Designing a nanobody against YafQ

The target is the mRNA interferase YafQ, from Pseudomonadota.

Target sequence: MNSKQKKAKLPRKSDHTKQFEKDWVSLSHSGRYDMRALKNTMQLLTANDEPLPAEYKDHELNGEWADHRECHVGGDFLLIYRADDKEVVFVRAGTHSELF

Starting nanobody, numbered sequentially along the chain: EVQLVESGGGLVQPGGSLRLSCAASGRTDSLGAMAWFRQAPGQEREFVAGINLVLGTTLYADSVRGRFTNSRDNSKNTLYLQMNSLRAEDTAVYYCAAKVFPSLSGRVRASDFDYWGQGTLVTVSS

Modelled complex:
């Protein structure tokens, strides 16, 4: 019995901006944000097994954020990133008011 | 807010093996990376091995690559360092360290780490 072999996706190479590191430290220090949810989102994007689930509202940004994507980690908690099939770069994290 | 406790150090002969443990407690959900450093008498702390707790990637110093292995027990917030083929130059106090930001790329520096344990002594001697 022949079955088609599904082409396996490879995990992405990850990187981040300096501002993302600053965002991370600030968010972690405050204690008010679900850092586990952010970690889980980053794991999904790095693993590259499947598109983010619909509840993340993952979408492309425009203007000064051209070539960036935004997803909702939870409520008003956002992750801004760039990605293709080979790389993901984490750019910013925070609330909508903090980022825009 | 985070406490790190190392254990498993001791005296071992060259060529032997030893497993170190680092138990983390407190606000461990805030941690992004953990690592082992070591310090021989009269020397600066040097990076040995690390793990990115978010992405699961590991990094090893060239001097230990192939001989030491990091692993983690997620259910107990414990980092392990399996040390095989030990040599006299591996003699040092081994420290567990942790940092908030999940990055181990580039040159890993002790100053980048936020939390430290008290250390466990490993002696490799005939």
């Amino acid at each position: 019995m022949n079955s088609k072999q599904k082409k396996a996706k490879l995990p992405r190479k990850s990187d981040h901006t300096k501002q993302f590191e600053k965002d991370w430290v600030s968010l972690s220090h405050s204690g008010r944000y679900d850092m586990r949810a952010l970690k889980n989102t980053m794991q999904l994007l790095t693993a590259n097994d499947e598109p983010l689930p619909a509840e993340y509202k993952d979408h492309e940004l425009n203007g000064e954020w051209a070539d960036h994507r935004e997803c909702h980690v939870g409520g008003d908690f956002l992750l801004i990133y760039r990605a293709d099939d080979k790389e993901v770069v984490f750019v910013r994290a925070g609330t909508h008011s903090e980022l825009f | 807010e985070v406490q790190l406790v190392e254990s498993g150090g001791g005296l071992v002969q060259p060529g032997g093996s030893l497993r170190l443990s680092c138990a983390a407690s407190g606000r461990t959900d805030s941690l992004g990376a953990m690592a082992w450093f070591r310090q021989a008498p009269g020397q600066e702390r040097e990076f040995v091995a690390g793990i990115n707790l978010v992405l699961g990637t590991t990094l090893y110093a060239d001097s230990v690559r192939g001989r030491f292995t990091n692993s983690r027990d997620n259910s107990k917030n414990t980092l392990y360092l399996q040390m095989n083929s030990l040599r006299a130059e591996d003699t040092a106090v081994y420290y567990c360290a942790a940092k908030v930001f999940p990055s181990l790329s580039g040159r890993v520096r002790a100053s980048d780490f936020d939390y430290w344990g008290q250390g466990t002594l490993v002696t490799v001697s005939s």

All the structures and binding effects described here come from computation, and none has been measured.

Would L31T and F101I hurt how this nanobody sticks to the target? Yes, the pair is predicted to hurt. In the starting design, our first parent, binder L31 in CDR1 makes a backbone hydrogen bond to target K39, while F101 in CDR3 rests against target H16, F20, E21 and W24. The variant cannot be placed reliably on the target. Isoleucine may be a poor substitute for a flat ring on this largely aromatic patch, but either mutation could be responsible.

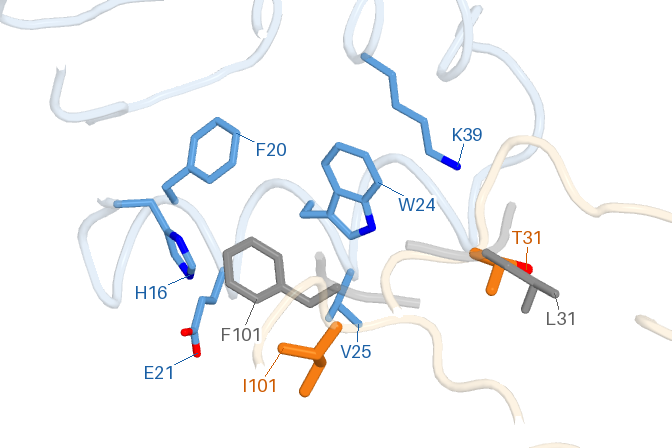
F101I and L31T with target H16, F20, E21, W24 and K39, showing old side chains in gray, new ones in orange and target residues in blue. In every panel, a dashed line is a polar contact in that particular model; a bond that most other predictions lack is treated as absent in the text.

Would you keep the L55Y variant or drop it? Keep it; predicted binding improves. Binder L55, in CDR2, touches target T46. Tyrosine holds that contact and also reaches target S14 on a strand, so the longer, aromatic side chain probably covers surface that leucine leaves open. This variant becomes the parent.

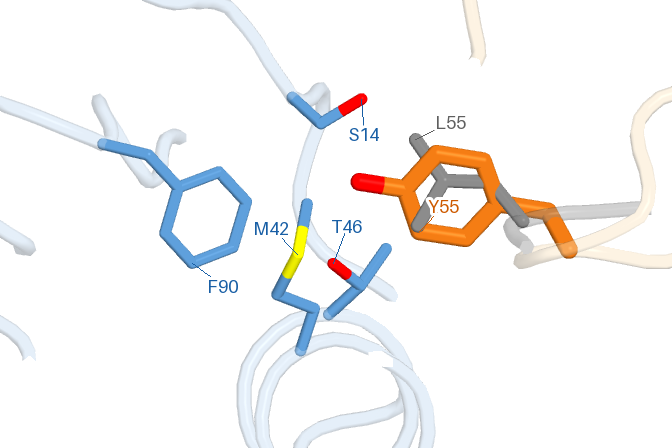
L55Y beside target S14, M42, T46 and F90.

Is binding better after D29I and V54G, or not? It is predicted to be far worse. In the parent, D29 in CDR1 forms a backbone hydrogen bond to target K39. Binder V54 in CDR2 leans on that same lysine and bonds through its backbone to target Q43. No dependable complex emerges for the variant. Glycine removes a packing side chain and may loosen the loop, while isoleucine removes a negative charge, and either could matter.

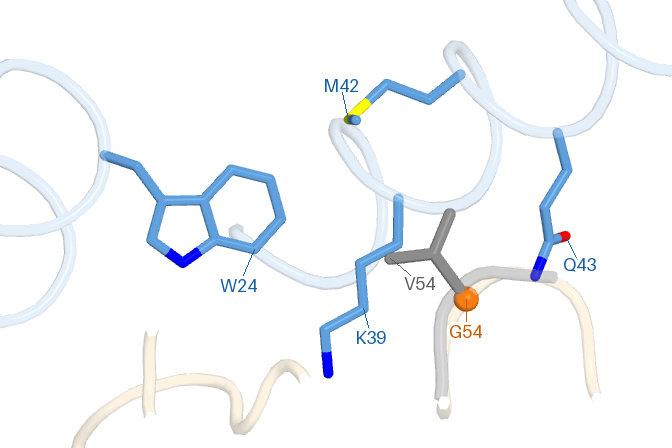
V54G near target W24, K39, M42 and Q43, with the variant laid onto the parent's pose.

Do D29Q and Y55L raise, lower or preserve binding? They lower it sharply in the prediction. Binder Q29 keeps the backbone bond to target K39, and L55 still touches target T46 but gives up S14. Undoing the tyrosine probably explains part of the loss. Neutralizing binder position 29 next to a positively charged target residue may add to it.

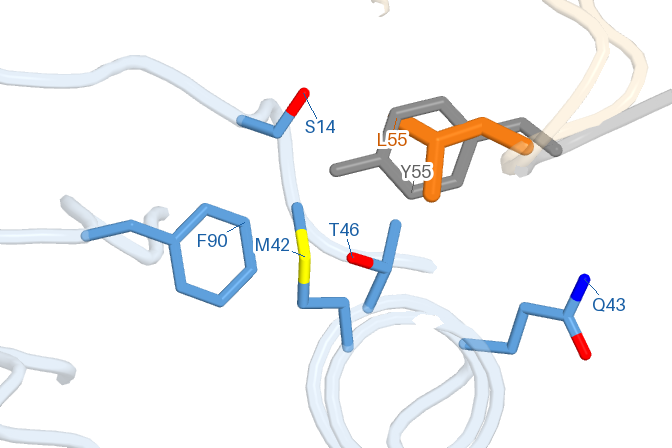
Y55L with target S14, M42, Q43, T46 and F90.

Following P102L, how does the binder compare with the parent? It is expected to bind worse. Binder P102 in CDR3 sits against target W24. Leucine extends that packing to target H16 and F20 and adds a backbone hydrogen bond to E21. Elsewhere, binder D29 gains a salt bridge to target R36, and binder Y55 a hydrogen bond to target H16. However, binder F101 loses target H16 and F20, and Y55 leaves target T46. Leucine seems to gain its contacts at the expense of more useful ones.

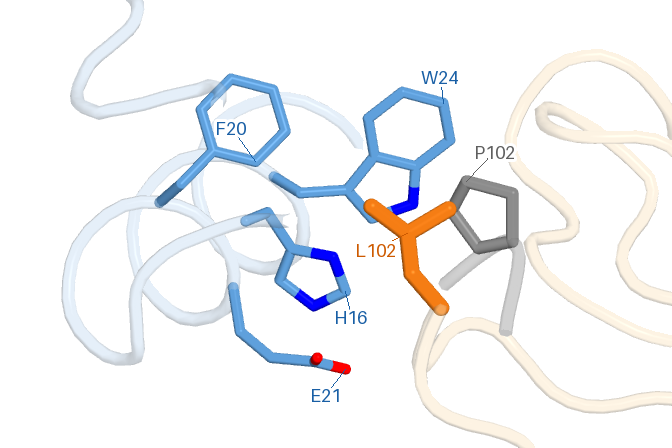
P102L among target H16, F20, E21 and W24.

Would R27Y and F101Y weaken the binder's hold? No, the prediction shows no real effect, and the parent stays. Binder R27 in CDR1 hydrogen bonds to the backbone of target S28 and H29, whereas Y27 lies against target G31 and bonds to the backbone of target Y33. Binder Y101 keeps target H16, E21 and W24, losing F20 but adding a hydrogen bond to H16. Binder D29 also pairs with target R36, and binder Y55 bonds to target H16. Both sites may tolerate tyrosine, or a gain at one may mask a loss at the other.

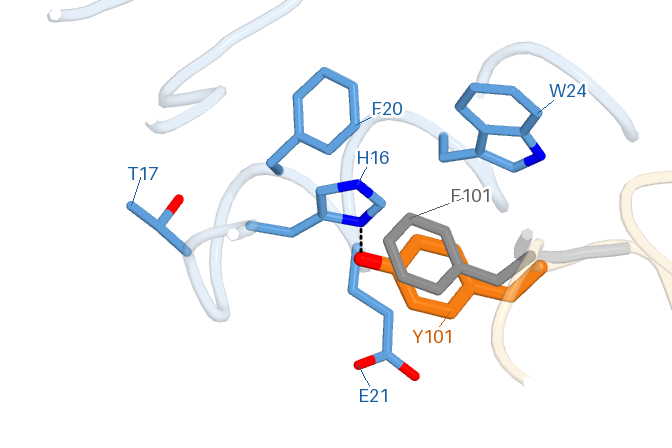
F101Y with target H16, T17, F20, E21 and W24.

Would you keep a variant carrying V54T and V100K, or drop it? Drop it; modelled binding suffers badly. The parent's V54 contacts target K39 and Q43, and its V100 in CDR3 makes a backbone hydrogen bond to target W24. The variant's placement is too uncertain to show new contacts. Threonine puts a hydroxyl where valine has a methyl, and lysine brings length and charge, so at least one site may need a compact, nonpolar residue.

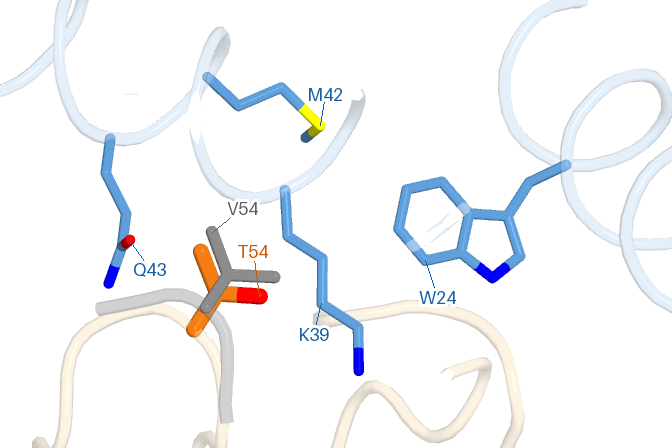
V54T near target W24, K39, M42 and Q43.

Is binding better after D29T and F101Q, or not? No, it is computed to be much worse. Binder D29 normally bonds to target K39, and binder F101 covers the patch around target F20 and W24, but the variant has no convincing bound arrangement. Glutamine offers a flexible, polar chain in place of a broad nonpolar face. That is a plausible cost, though it cannot be separated here from the lost charge at position 29.

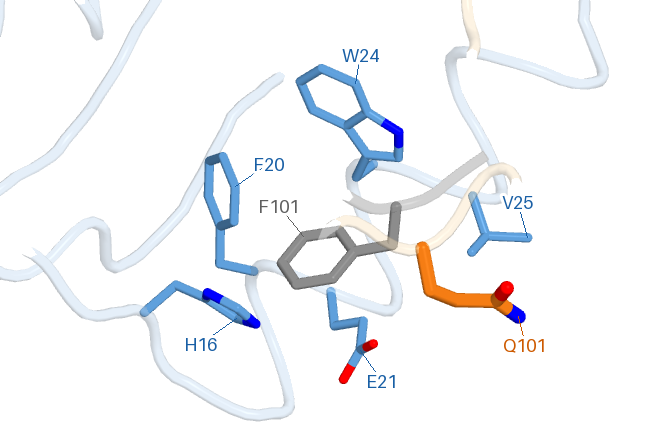
F101Q beside target H16, F20, E21, W24 and V25.

Do L53P and V100I raise, lower or preserve binding? They are predicted to lower it greatly. Binder L53 in CDR2 only grazes target K39 and Q43, and binder V100 bonds to target W24 through its backbone. Those contacts do not explain such a loss, and the variant gives no trustworthy structure. Proline might distort the loop that carries V54 and Y55, or the larger isoleucine might crowd the target helix.

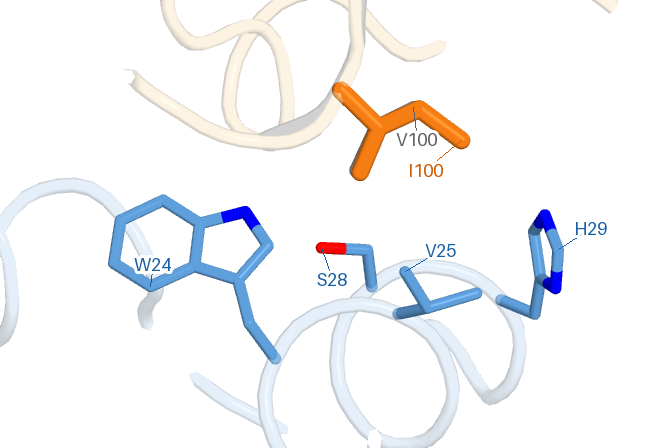
V100I with target W24, V25, S28 and H29.

Following D29Q and F101N, how does the binder compare with the parent? Its predicted binding is far weaker. The mutations again fall on binder residues that meet target K39 and the aromatic patch, and again the complex is unresolved. Asparagine is small and polar, so it is unlikely to span target H16, F20 and W24 as phenylalanine does. D29Q may share the blame.

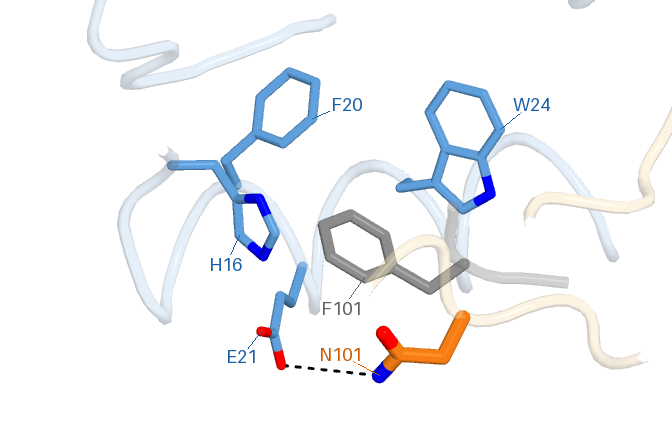
F101N among target H16, F20, E21 and W24.

Would D29E and Y55L hurt how the binder sticks? Yes, they are expected to hurt. Binder E29 retains the backbone bond to target K39, while L55 touches target M42 and T46 but misses S14. The loss is milder than with D29Q and Y55L, and those two variants differ only at position 29. This suggests that a negative charge is useful there, plausibly because target R36 and K39 are nearby.

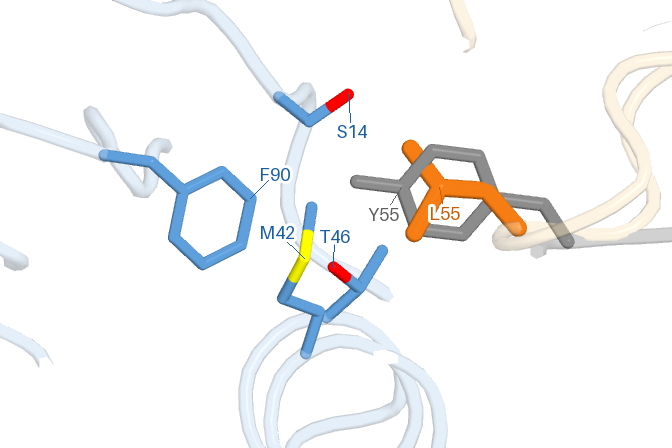
Y55L beside target S14, M42, T46 and F90.

Would you keep the variant with R27T and F101H, or drop it? Drop it; computed binding falls steeply. The parent's R27 reaches the backbone of target S28 and H29, and its F101 lies on the aromatic patch. How the variant would sit is unclear. Threonine may be too short to replace arginine, and histidine, although aromatic, is smaller and more polar than phenylalanine. Tyrosines at these same positions are tolerated together, which fits a need for reach or a large ring.

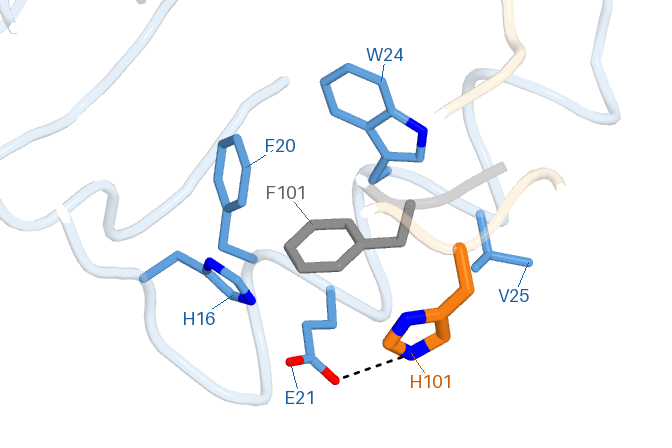
F101H with target H16, F20, E21, W24 and V25.

Is binding better after A33G and L104F, or not? Better, yes, according to the prediction. Neither binder position 33 in CDR1 nor 104 in CDR3 makes a lasting contact with the target, before or after, so the contacts offer no explanation. An indirect effect on loop shape is possible. Both mutations pass into the new parent.

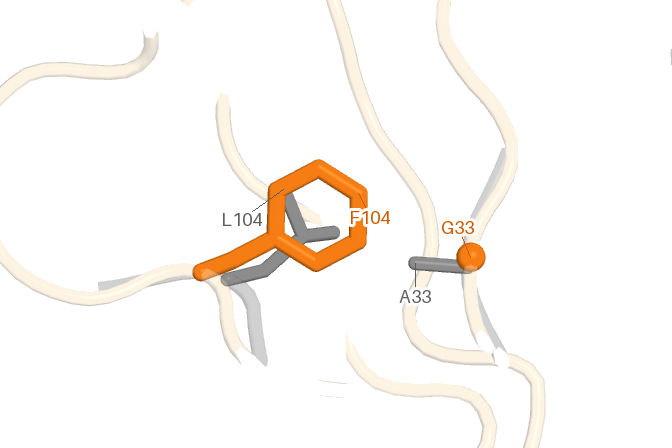
A33G and L104F, with no target residue close enough to be drawn.

Do L31F and V54F raise, lower or preserve binding? They lower modelled binding by a wide margin. Binder L31 and V54 both meet target K39 in the parent, and V54 also bonds to target Q43. With phenylalanine at both sites, no reliable binding mode appears. The mutations preserve nonpolar character while adding bulk, so crowding against this target helix is a reasonable guess.

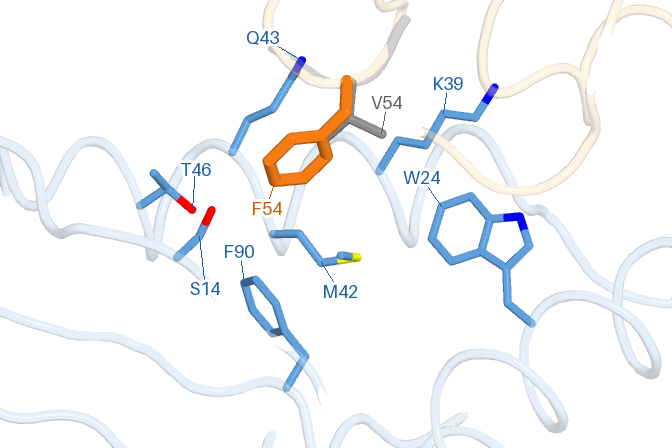
V54F near target W24, K39, M42, Q43 and T46.

Following G56D and P102F, how does the binder compare with the parent? It is predicted to bind better, and it becomes the parent. Where binder P102 touches only target W24, F102 spreads across H16, F20, W24 and M42. Binder D29 now rests against target R36, and binder V54 shifts from target K39 to W24. Unlike leucine at 102, phenylalanine leaves the contacts of F101 intact, suggesting that the two rings can share the patch. Binder position 56 in CDR2 has no persistent target contact in either form, so P102F is the likelier contributor, although it is not tested alone.

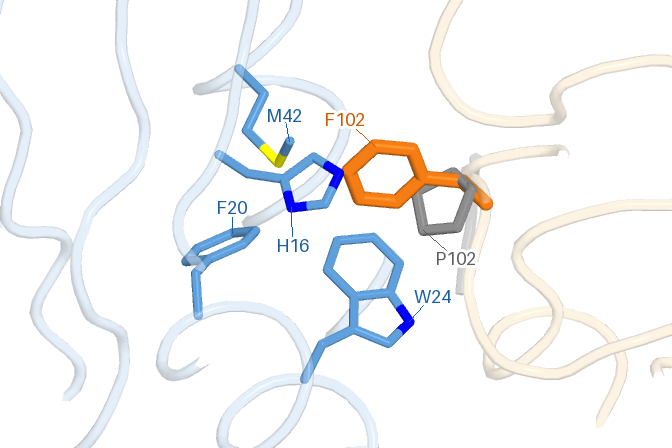
P102F among target H16, F20, W24 and M42.

Would Y55L and R107T hurt the binder's grip? Yes, they are predicted to weaken it. In this parent, Y55 lies against target S14 and T46 and hydrogen bonds to T46. Leucine retains only the packing against T46. Binder V54 regains target K39, while binder D29 stops packing against target R36. Binder position 107 in CDR3 has no regular target contact as arginine or threonine, which points toward the missing tyrosine without clearing R107T.

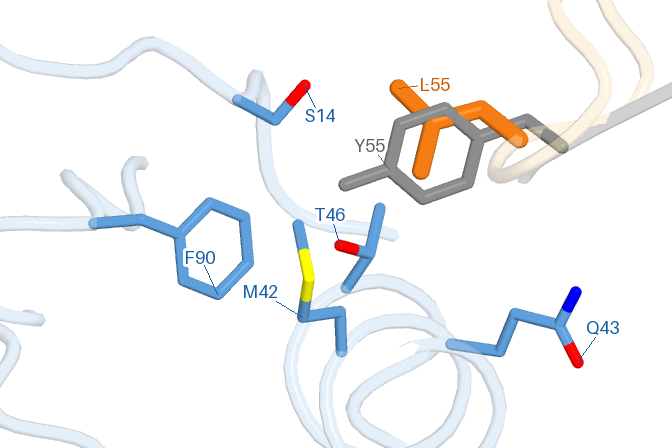
Y55L near target S14, M42, Q43, T46 and F90.

Would you keep the T57D and K99A variant or drop it? Drop it; predicted binding is far poorer. Neither T57 in CDR2 nor K99 in CDR3 consistently touches the target in the parent. Afterward, binder D57 still does not, and A99 merely brushes target K39, yet the nanobody sits differently on the target. One or both original residues may help hold the loops in their binding shape.

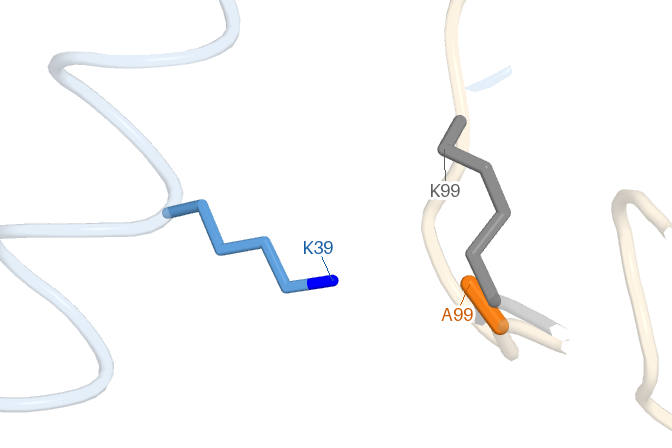
K99A and target K39, with the parent laid onto the variant's pose.

Is binding better after Y55L alone, or not? No, it is modelled as worse. Leucine stays against target T46 but loses the hydrogen bond to it and the contact with target S14. New packing by binder V54 on target K39 and binder S103 on target H16 does not make up the difference. This single mutation shows that the predicted preference for tyrosine persists after the changes elsewhere in the loops.

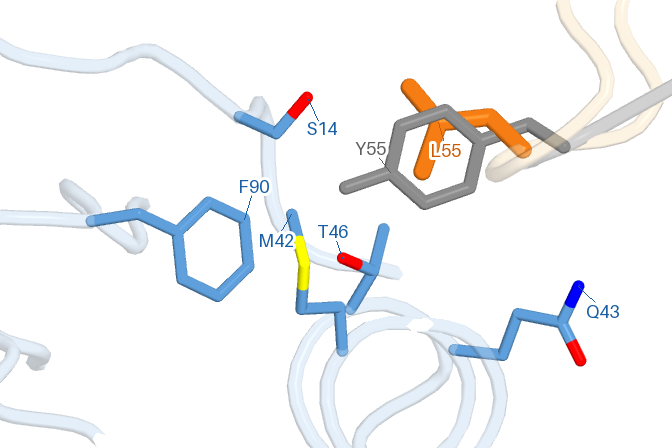
Y55L with target S14, M42, Q43, T46 and F90.

Does F101Q on its own raise, lower or preserve binding? It lowers predicted binding. Binder Q101 touches target E21 and V25, giving up phenylalanine's contacts with H16, F20 and W24. The effects spread: binder D29 loses its salt bridge to target R36 and comes near the like-charged target D34, and binder V54 loses its backbone bond to target Q43. Binder Y55 trades its hydrogen bond to target T46 for one to H16. The ring at 101 therefore seems to help position the wider interface.

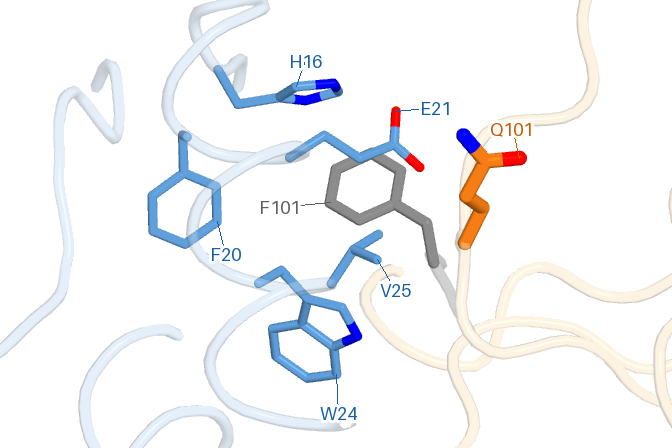
F101Q among target H16, F20, E21, W24 and V25.

The best design overall carries A33G, L55Y, G56D, P102F and L104F. It is predicted to bind far better than the starting nanobody, and its interface is modelled with confidence.

Final sequence: EVQLVESGGGLVQPGGSLRLSCAASGRTDSLGGMAWFRQAPGQEREFVAGINLVYDTTLYADSVRGRFTNSRDNSKNTLYLQMNSLRAEDTAVYYCAAKVFFSFSGRVRASDFDYWGQGTLVTVSS

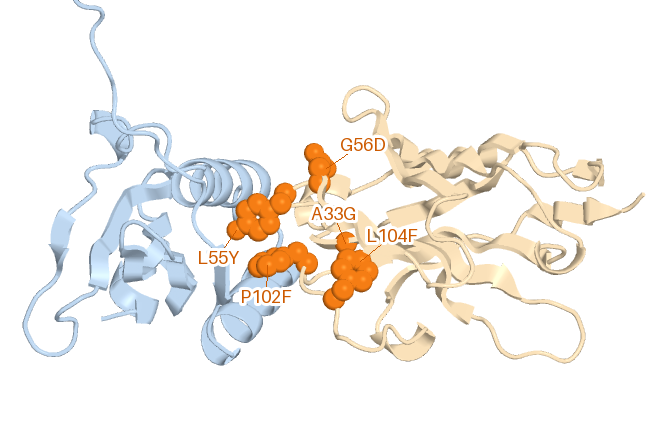
The whole final complex, with the target in pale blue, the binder in pale orange and the side chains that differ from the start as orange spheres.

What YafQ wants from a binder, in these predictions, begins with aromatic cover for target H16, F20 and W24. Phenylalanines at binder positions 101 and 102 supply it, extending to target E21 and M42 respectively. Tyrosine may be acceptable at 101, but glutamine there and leucine at 102 are each disfavored. At binder position 55, the predictions consistently prefer tyrosine to leucine, probably because it reaches target S14 and can hydrogen bond to T46.

Around those rings, the predictions favor an acidic residue at binder position 29, where aspartate pairs with target R36. They also favor keeping the compact binder valines, V54 against target W24 and M42 and V100 against target V25, although that evidence comes from paired mutations. Binder R27 and S30 meet target S28, and backbone hydrogen bonds to target K39, Q43 and W24 complete the interface. Binder G33, D56 and F104 are worth retaining, with their individual contributions unknown.

The changes to avoid are those that accompany predicted losses: smaller or strongly polar residues at binder position 101, a neutral residue at 29, and a different size or polarity at 54 or 100. Proline at 53 and the combination of T57D and K99A also call for caution, since residues that hardly meet the target may still shape the loops that do.